One isoleucine near the front end of the target is where all three variable loops of the binder meet. The target is a bacterial protein annotated as an Fe-S hydro-lyase tartrate dehydratase beta-type catalytic domain-containing protein, and the sequence shown may be one domain of it. The binder is a nanobody, a single antibody domain whose loops CDR1, CDR2 and CDR3 do most of the touching. No binding has been measured here: the structures and the effects alike are computed by a model.

Target sequence: MAKIVKIITPLTDEVVSNLKAGDMVSITGYIYTGRDAAHKRLFSLLQKGEKLPIEIRNQIIYYVGPAPAKPGYACGAAGPTTSYRMDPYAPALLDKGLKGMIGKGLRSKEVIESMKKNNAVYFHPLYIFSISLA
Starting binder sequence: EVQLVESGGGQVETGGSLRLSCQASGSTSSIFQYAWFRQRPGKEREFVATISTKGDITTYGSSVKGRFTISRDNAKSTVYLQMNSLKPEDTAVYYCYANLLRDESWGQGTQVTVSS

Modelled complex:
Amino acid sequence: MAKIVKIITPLTDEVVSNLKAGDMVSITGYIYTGRDAAHKRLFSLLQKGEKLPIEIRNQIIYYVGPAPAKPGYACGAAGPTTSYRMDPYAPALLDKGLKGMIGKGLRSKEVIESMKKNNAVYFHPLYIFSISLA
Amino acid sequence: EVQLVESGGGQVETGGSLRLSCQASGSTSSIFQYAWFRQRPGKEREFVATISTKGDITTYGSSVKGRFTISRDNAKSTVYLQMNSLKPEDTAVYYCYANLLRDESWGQGTQVTVSS
């Protein structure tokens, strides 16, 4: 197996800045889950200037649903939705400190620019070696 | 490279407190994150707590949250684990860990024993 890069959440600028395309990662800690409906809810709260029900700063969201009670394991019942469905909402979350996203498929130009601005990372599931719950 | 030395382990009664220290030496500027792990008897090594090198971002395992506090002293390259309200289930070898991203360093471990 090629070298595995080890990450513990929450992510920092220093860690994200040193990840490289094609890195295989092993993630320890908390990972939030949510698809388009959950993102739309979070976006609505941000647009109203209200507090989010979760702390997203320096955290990772995995684009799967339904969200399990304990993150870190793939749900066997329903597959993930394609990441583009979250594109309308992602820049607002990234501006509020979200540092990572896990999902399949391409991201819009707007999301890519927001990730650069906010020093954030997008992981494809194929490049995640393991996830360990905290 | 990076060497980690734990201290402060020992025996303490249920409800007691103990403070672990971890002194980092060598190429400490290469460290991205510090953490504590533990290995309970017959169990695999498990995550306890992590702290960013700036000291401003911390996270705890669910079994210790609210009882344990991780901190660091930047000037001394030292990481601490304050363990309060100790339970027999906290009996373990505690390991200091430094994440260098593409490499890692582990301490030799320090035994903590919590008696009834």

Residues are numbered sequentially along each chain as shown, not by an antibody scheme. The isoleucine is target I8. In the starting design, binder Q33 (CDR1), T50 (CDR2) and Y97 (CDR3) all pack against it, and the Q33 side chain also hydrogen-bonds to its backbone. Around I8 the target offers greasy patches (V5, P10, V15), basic residues (K3, K6, K20) and two acidic ones, E14 and D23. Binder F32 rests on E14, V15 and N18, K54 pairs with E14, and R102 pairs with D23.

Each variant below is compared with the reference, the best design so far. A variant becomes the new reference only if it is predicted to improve on it.

The first replacement is R102Y, in CDR3. In the reference, R102 forms a salt bridge with target D23, hydrogen-bonds through its side chain to the backbone of N18, and packs on V5 and K20, although its charge sits close to the like charge of K20. The variant is predicted to bind far more weakly, so the reference stands. The model offers no placement of Y102 that can be trusted, so new contacts cannot be read. A likely reason is that neutral tyrosine cannot replace the salt bridge to D23.

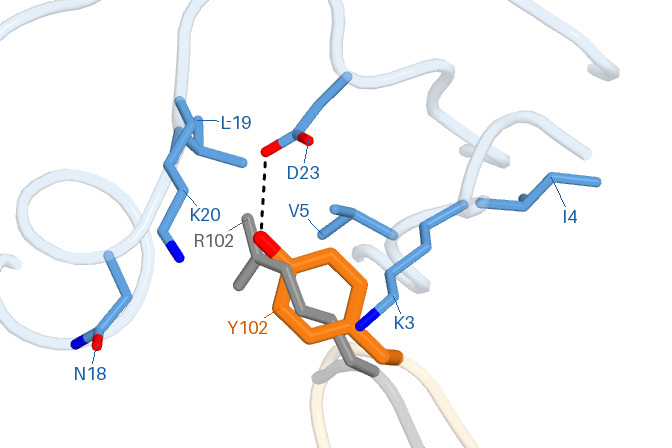
R102Y, with the old side chain in gray, the new one in orange and target residues, including K20 and D23, in blue. Each close-up shows one of several predicted models, with close polar atoms joined by dashes; the text follows the consensus of the predictions, so the two can differ.

R102F puts a purely hydrophobic ring at the same position, where arginine has the same contacts as before. Predicted affinity is far lower, and the reference is kept. Again the new side chain has no reliable placement. Phenylalanine also lacks the charge to pair with D23, which probably matters here too.

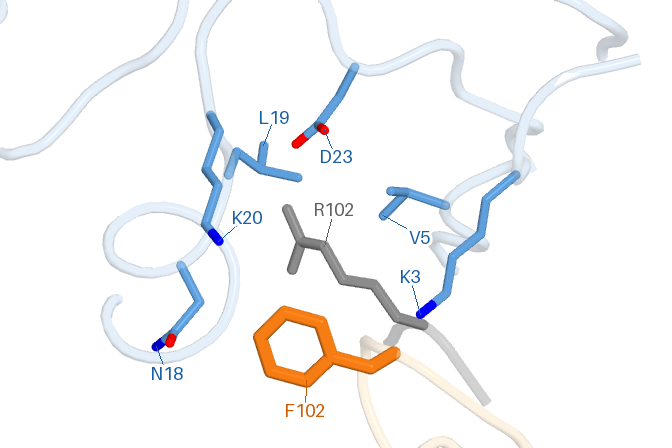
R102F, laid onto the earlier design's pose, with target residues V5, N18, K20 and D23.

Q33V moves to CDR1. Q33 hydrogen-bonds to the backbone of I8 and packs on I8 and V15. Valine is similar in bulk near the backbone but has no polar group. This variant ranks lower, and the reference does not change. V33 still packs on I8, but the hydrogen bond is gone, as is the contact with V15. The lost hydrogen bond is a plausible cause, though contacts made by F47 and Y60 also disappear.

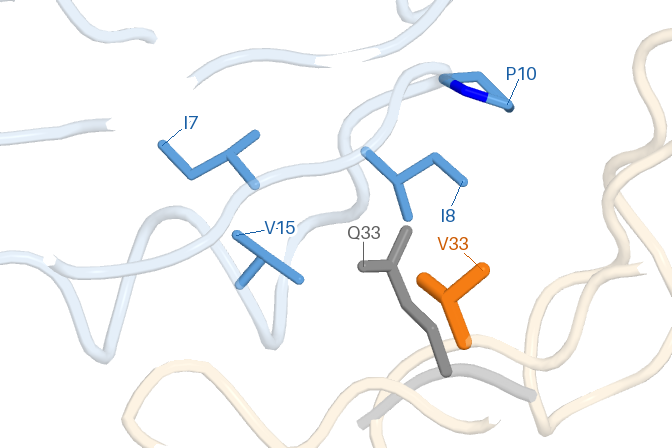
Q33V, with target residues I8, P10 and V15.

S52H is in CDR2, where the small S52 only grazes target T12. The replacement is larger and can still form hydrogen bonds. It is predicted to improve binding, and the S52H design becomes the new reference. H52 hydrogen-bonds through its side chain to the backbone of P10 and packs on T12. The larger polar side chain probably helps by reaching target groups that serine does not.

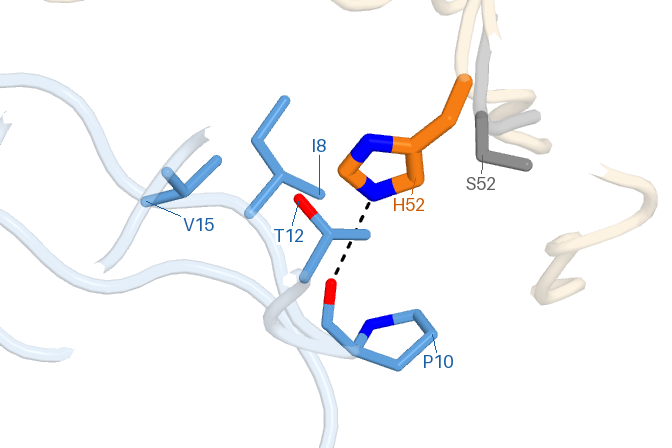
S52H, with target residues I8, P10 and T12.

F32Y adds a hydroxyl group to the CDR1 ring, which in the current reference packs on V15. The variant is predicted to impair binding, and the reference remains S52H. Y32 packs on E14 and hydrogen-bonds to N18, but it no longer packs on V15. The contacts alone do not settle the matter, since a hydrogen bond is gained; placing a polar group near V15 may carry a cost.

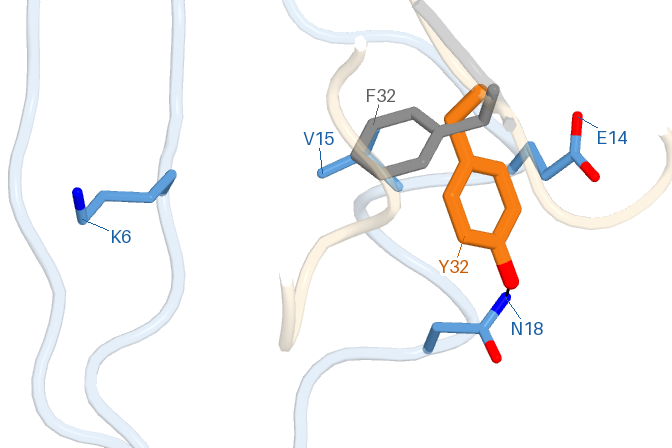
F32Y, with target residues E14, V15 and N18.

A35N and L101I are made together. A35, in CDR1, only skims I8. L101, in CDR3, packs on V5 and N18 and shares a backbone-to-backbone hydrogen bond with K6. The pair is predicted to leave binding about unchanged, so the reference is not replaced. N35 now packs on I8, while I101 makes only slight contact with E14 and N18. Gains and losses may offset each other, but the pair cannot show what either replacement does alone.

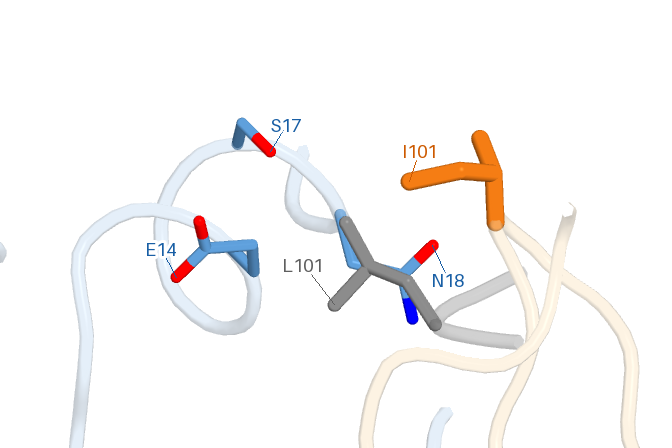
L101I from the paired variant, with the old binder laid onto the new pose and target residues E14 and N18.

R102D reverses the charge at 102. The arginine still pairs with D23, hydrogen-bonds to the backbone of N18 and packs on V5, with K20 close by. The replacement is predicted to destabilize the complex severely, and the reference holds. No dependable placement emerges for D102. An acidic side chain facing acidic D23 would be expected to repel it.

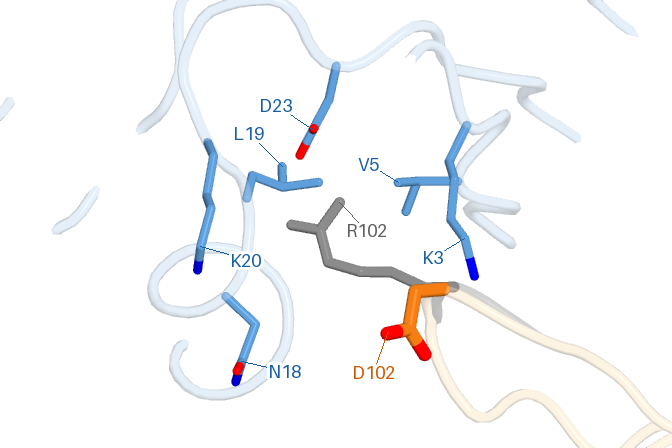
R102D, with target residues N18, K20 and D23.

T58W swaps a small CDR2 residue for the largest aromatic one. T58 makes only marginal contact with P10. The variant is predicted to bind more tightly, and it becomes the reference, now carrying S52H and T58W. Yet W58 also makes only marginal contact with P10. Its neighbour T59 gains packing on P10, but the contacts do not really explain the improvement.

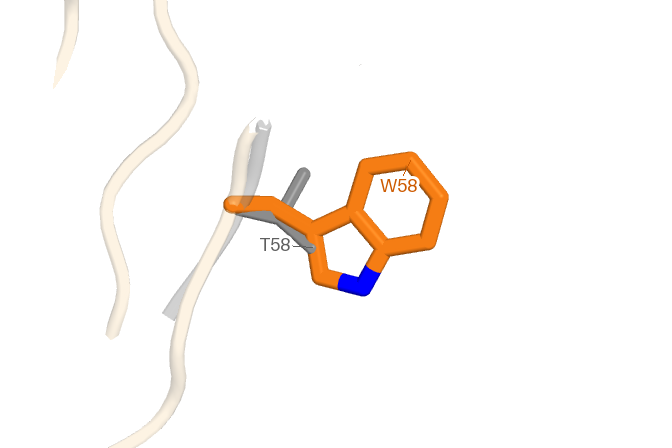
T58W, where no target residue lies close enough to be drawn.

R102P tests a rigid, uncharged residue in place of the arginine, whose bonds to D23 and N18 are intact in this reference. The complex is predicted to be less stable, and the reference is retained. The backbone of P102 hydrogen-bonds to K3, and L101 gains packing on V15, but the salt bridge is lost. These new contacts apparently do not make up for the missing charge.

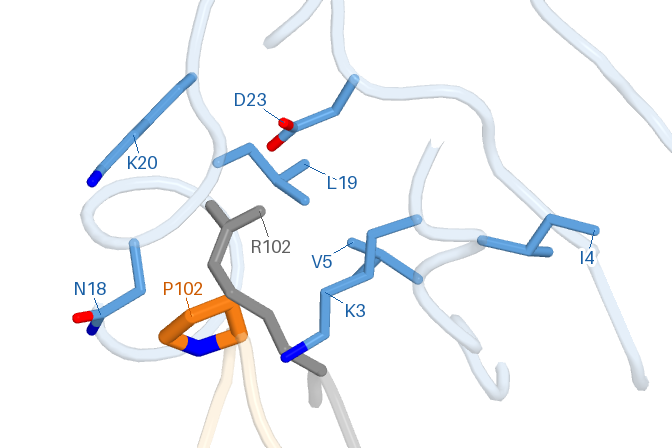
R102P, with target residues K3, N18, K20 and D23.

F32L replaces the CDR1 ring with a smaller greasy side chain. F32 packs on E14, V15 and N18 in this reference. Predicted affinity is essentially level, so F32L is not carried forward on its own. L32 only brushes E14 and V15, while R102 gains packing on K20 and E104 gains packing on K6. Those gains may balance the lost ring contacts.

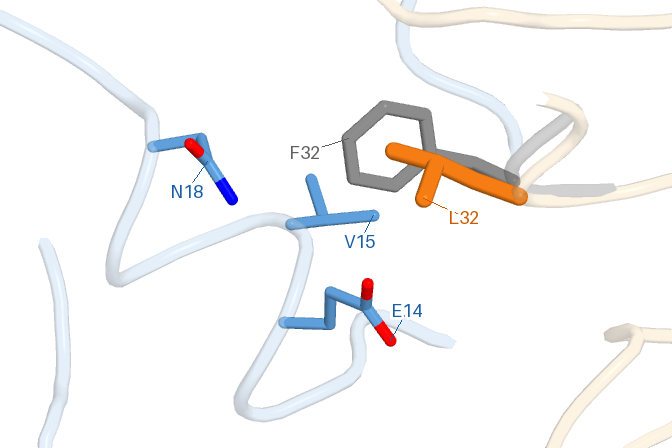
F32L, with target residues E14, V15 and N18.

R102M offers a long, flexible side chain without a charge. The arginine it replaces has its usual salt bridge to D23 and hydrogen bond to the backbone of N18. The variant ranks far lower, leaving the reference in place. M102 packs on K3 instead. Length without charge seems a poor substitute beside D23.

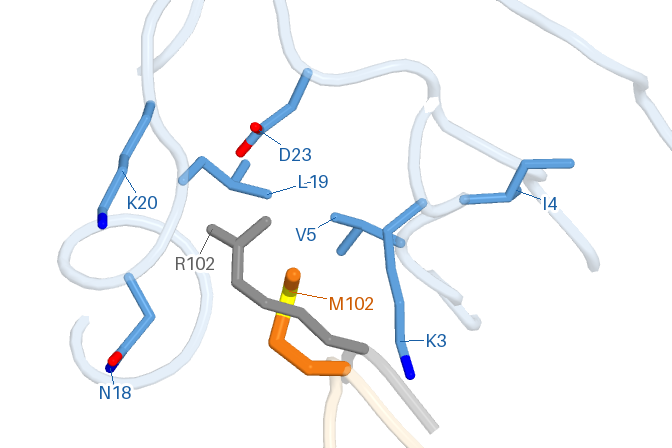
R102M, with target residues K3, N18, K20 and D23.

L101D and E104D are combined in CDR3. L101 packs on V5 and N18 and shares its backbone hydrogen bond with K6; E104 only touches the edge of K6. The outcome is predicted to be about neutral, and the reference stays. D101 has slight contact with N18, D104 slight contact with K6, and Y97 now packs on K6. Since E104D keeps the negative charge, it may change little, but the pair does not separate the two effects.

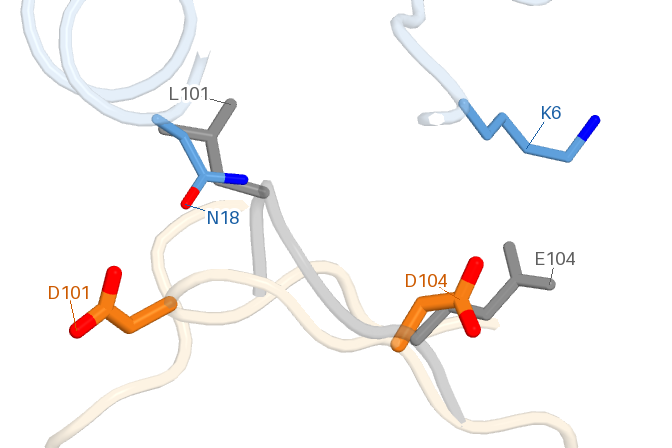
L101D and E104D, with the old binder laid onto the new pose and target residues K6 and N18.

Q33V returns, this time with H52F. Q33 hydrogen-bonds to the backbone of I8 and packs on it; H52 hydrogen-bonds to the backbone of P10 and packs on T12. Together the replacements are predicted to weaken binding greatly, and the reference is kept. V33 packs on I8 and F52 on P10 and T12, so greasy contact survives while both side-chain hydrogen bonds vanish. That shared loss is a reasonable suspect, although H52F is not tested alone.

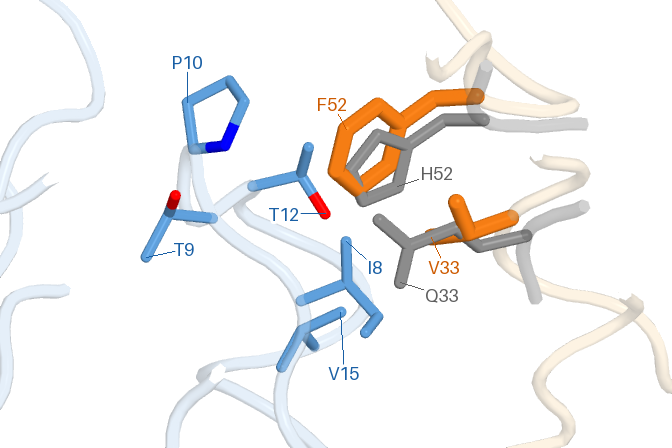
Q33V and H52F, with target residues I8, P10, T12 and V15.

L101Q places a polar, uncharged side chain at 101, where leucine packs on V5 and N18 and shares the backbone hydrogen bond with K6. The variant is predicted to perform on a par with the reference, which is unchanged. Q101 only grazes N18, but Y97 gains packing on K6, and the backbone of R102 gains hydrogen bonds to K3 and N18. These gains may compensate for the lost leucine contacts.

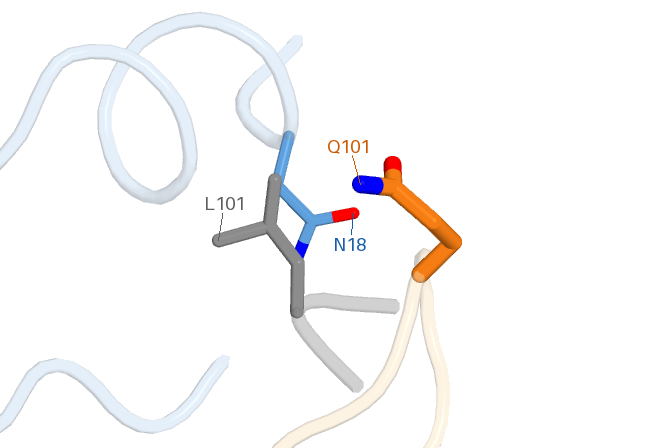
L101Q, with the old binder laid onto the new pose and target residue N18.

F32L also returns, now with T59S in CDR2. F32 packs on E14, V15 and N18; T59 packs on P10 and Y30. The combination is predicted to stabilize the complex, and it becomes the reference. L32 again only brushes E14 and V15, and S59 keeps P10 but loses Y30. L101 gains packing on L19, and R102 on K20. Because F32L alone is about neutral, the gain appears to depend on T59S, either by itself or together with L32; the contacts do not say why.

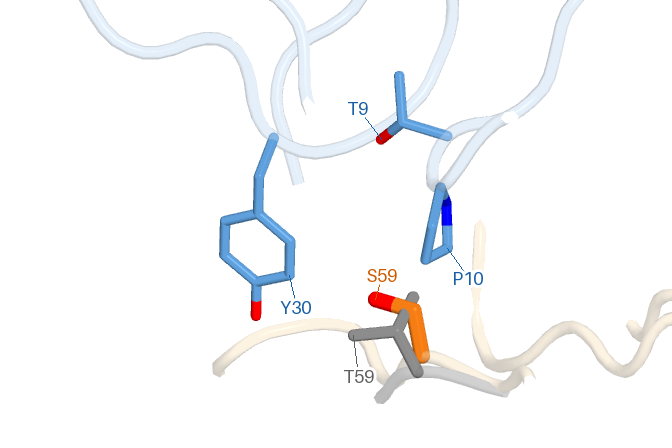
T59S from the paired variant, with target residues T9, P10 and Y30.

The overall best is therefore the design carrying F32L, S52H, T58W and T59S. It is predicted to bind far more tightly than the starting design, and the model is confident of its interface.

Final binder sequence: EVQLVESGGGQVETGGSLRLSCQASGSTSSILQYAWFRQRPGKEREFVATIHTKGDIWSYGSSVKGRFTISRDNAKSTVYLQMNSLKPEDTAVYYCYANLLRDESWGQGTQVTVSS

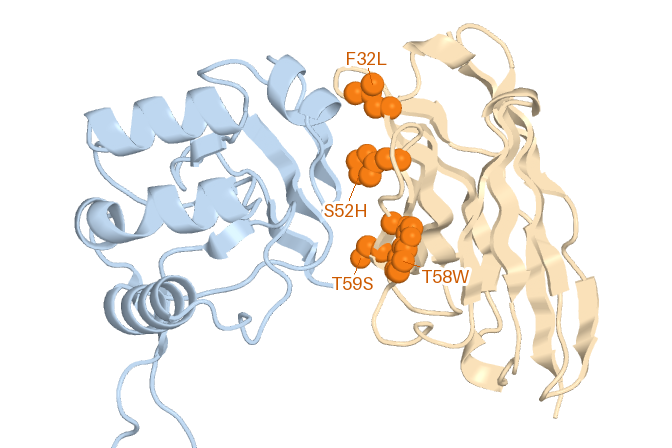
The whole final complex, with the target in pale blue, the binder in pale orange and the side chains that differ from the start as orange spheres.

What the predictions favor at this site begins with a positive charge at binder 102. In the final design R102 still pairs with D23 and hydrogen-bonds to the backbone of N18, despite the nearby K20. Aromatic, acidic, rigid and long uncharged replacements all rank lower there, so 102 is the position to leave alone.

Around I8 and P10, the predictions favor side chains that hydrogen-bond to the target's backbone as well as filling space. Glutamine at 33 does this at I8, and valine there ranks lower. Histidine at 52 does it at P10 and ranks above serine; phenylalanine at 52 looks unpromising, but it is seen only alongside Q33V.

Other positions are more forgiving. At 32, leucine does about as well as phenylalanine, while tyrosine's added hydroxyl is unfavorable. At 101, glutamine is tolerated, and isoleucine and aspartate are neutral within pairs, so greasy packing there seems optional. Tryptophan at 58 is favored for reasons the contacts leave unclear, and serine at 59 is favored only as tested with L32.

For a new binder, the predictions favor keeping the charge that answers D23, keeping polar side chains that reach the backbone of I8 and P10, and not trading either for greasy bulk alone.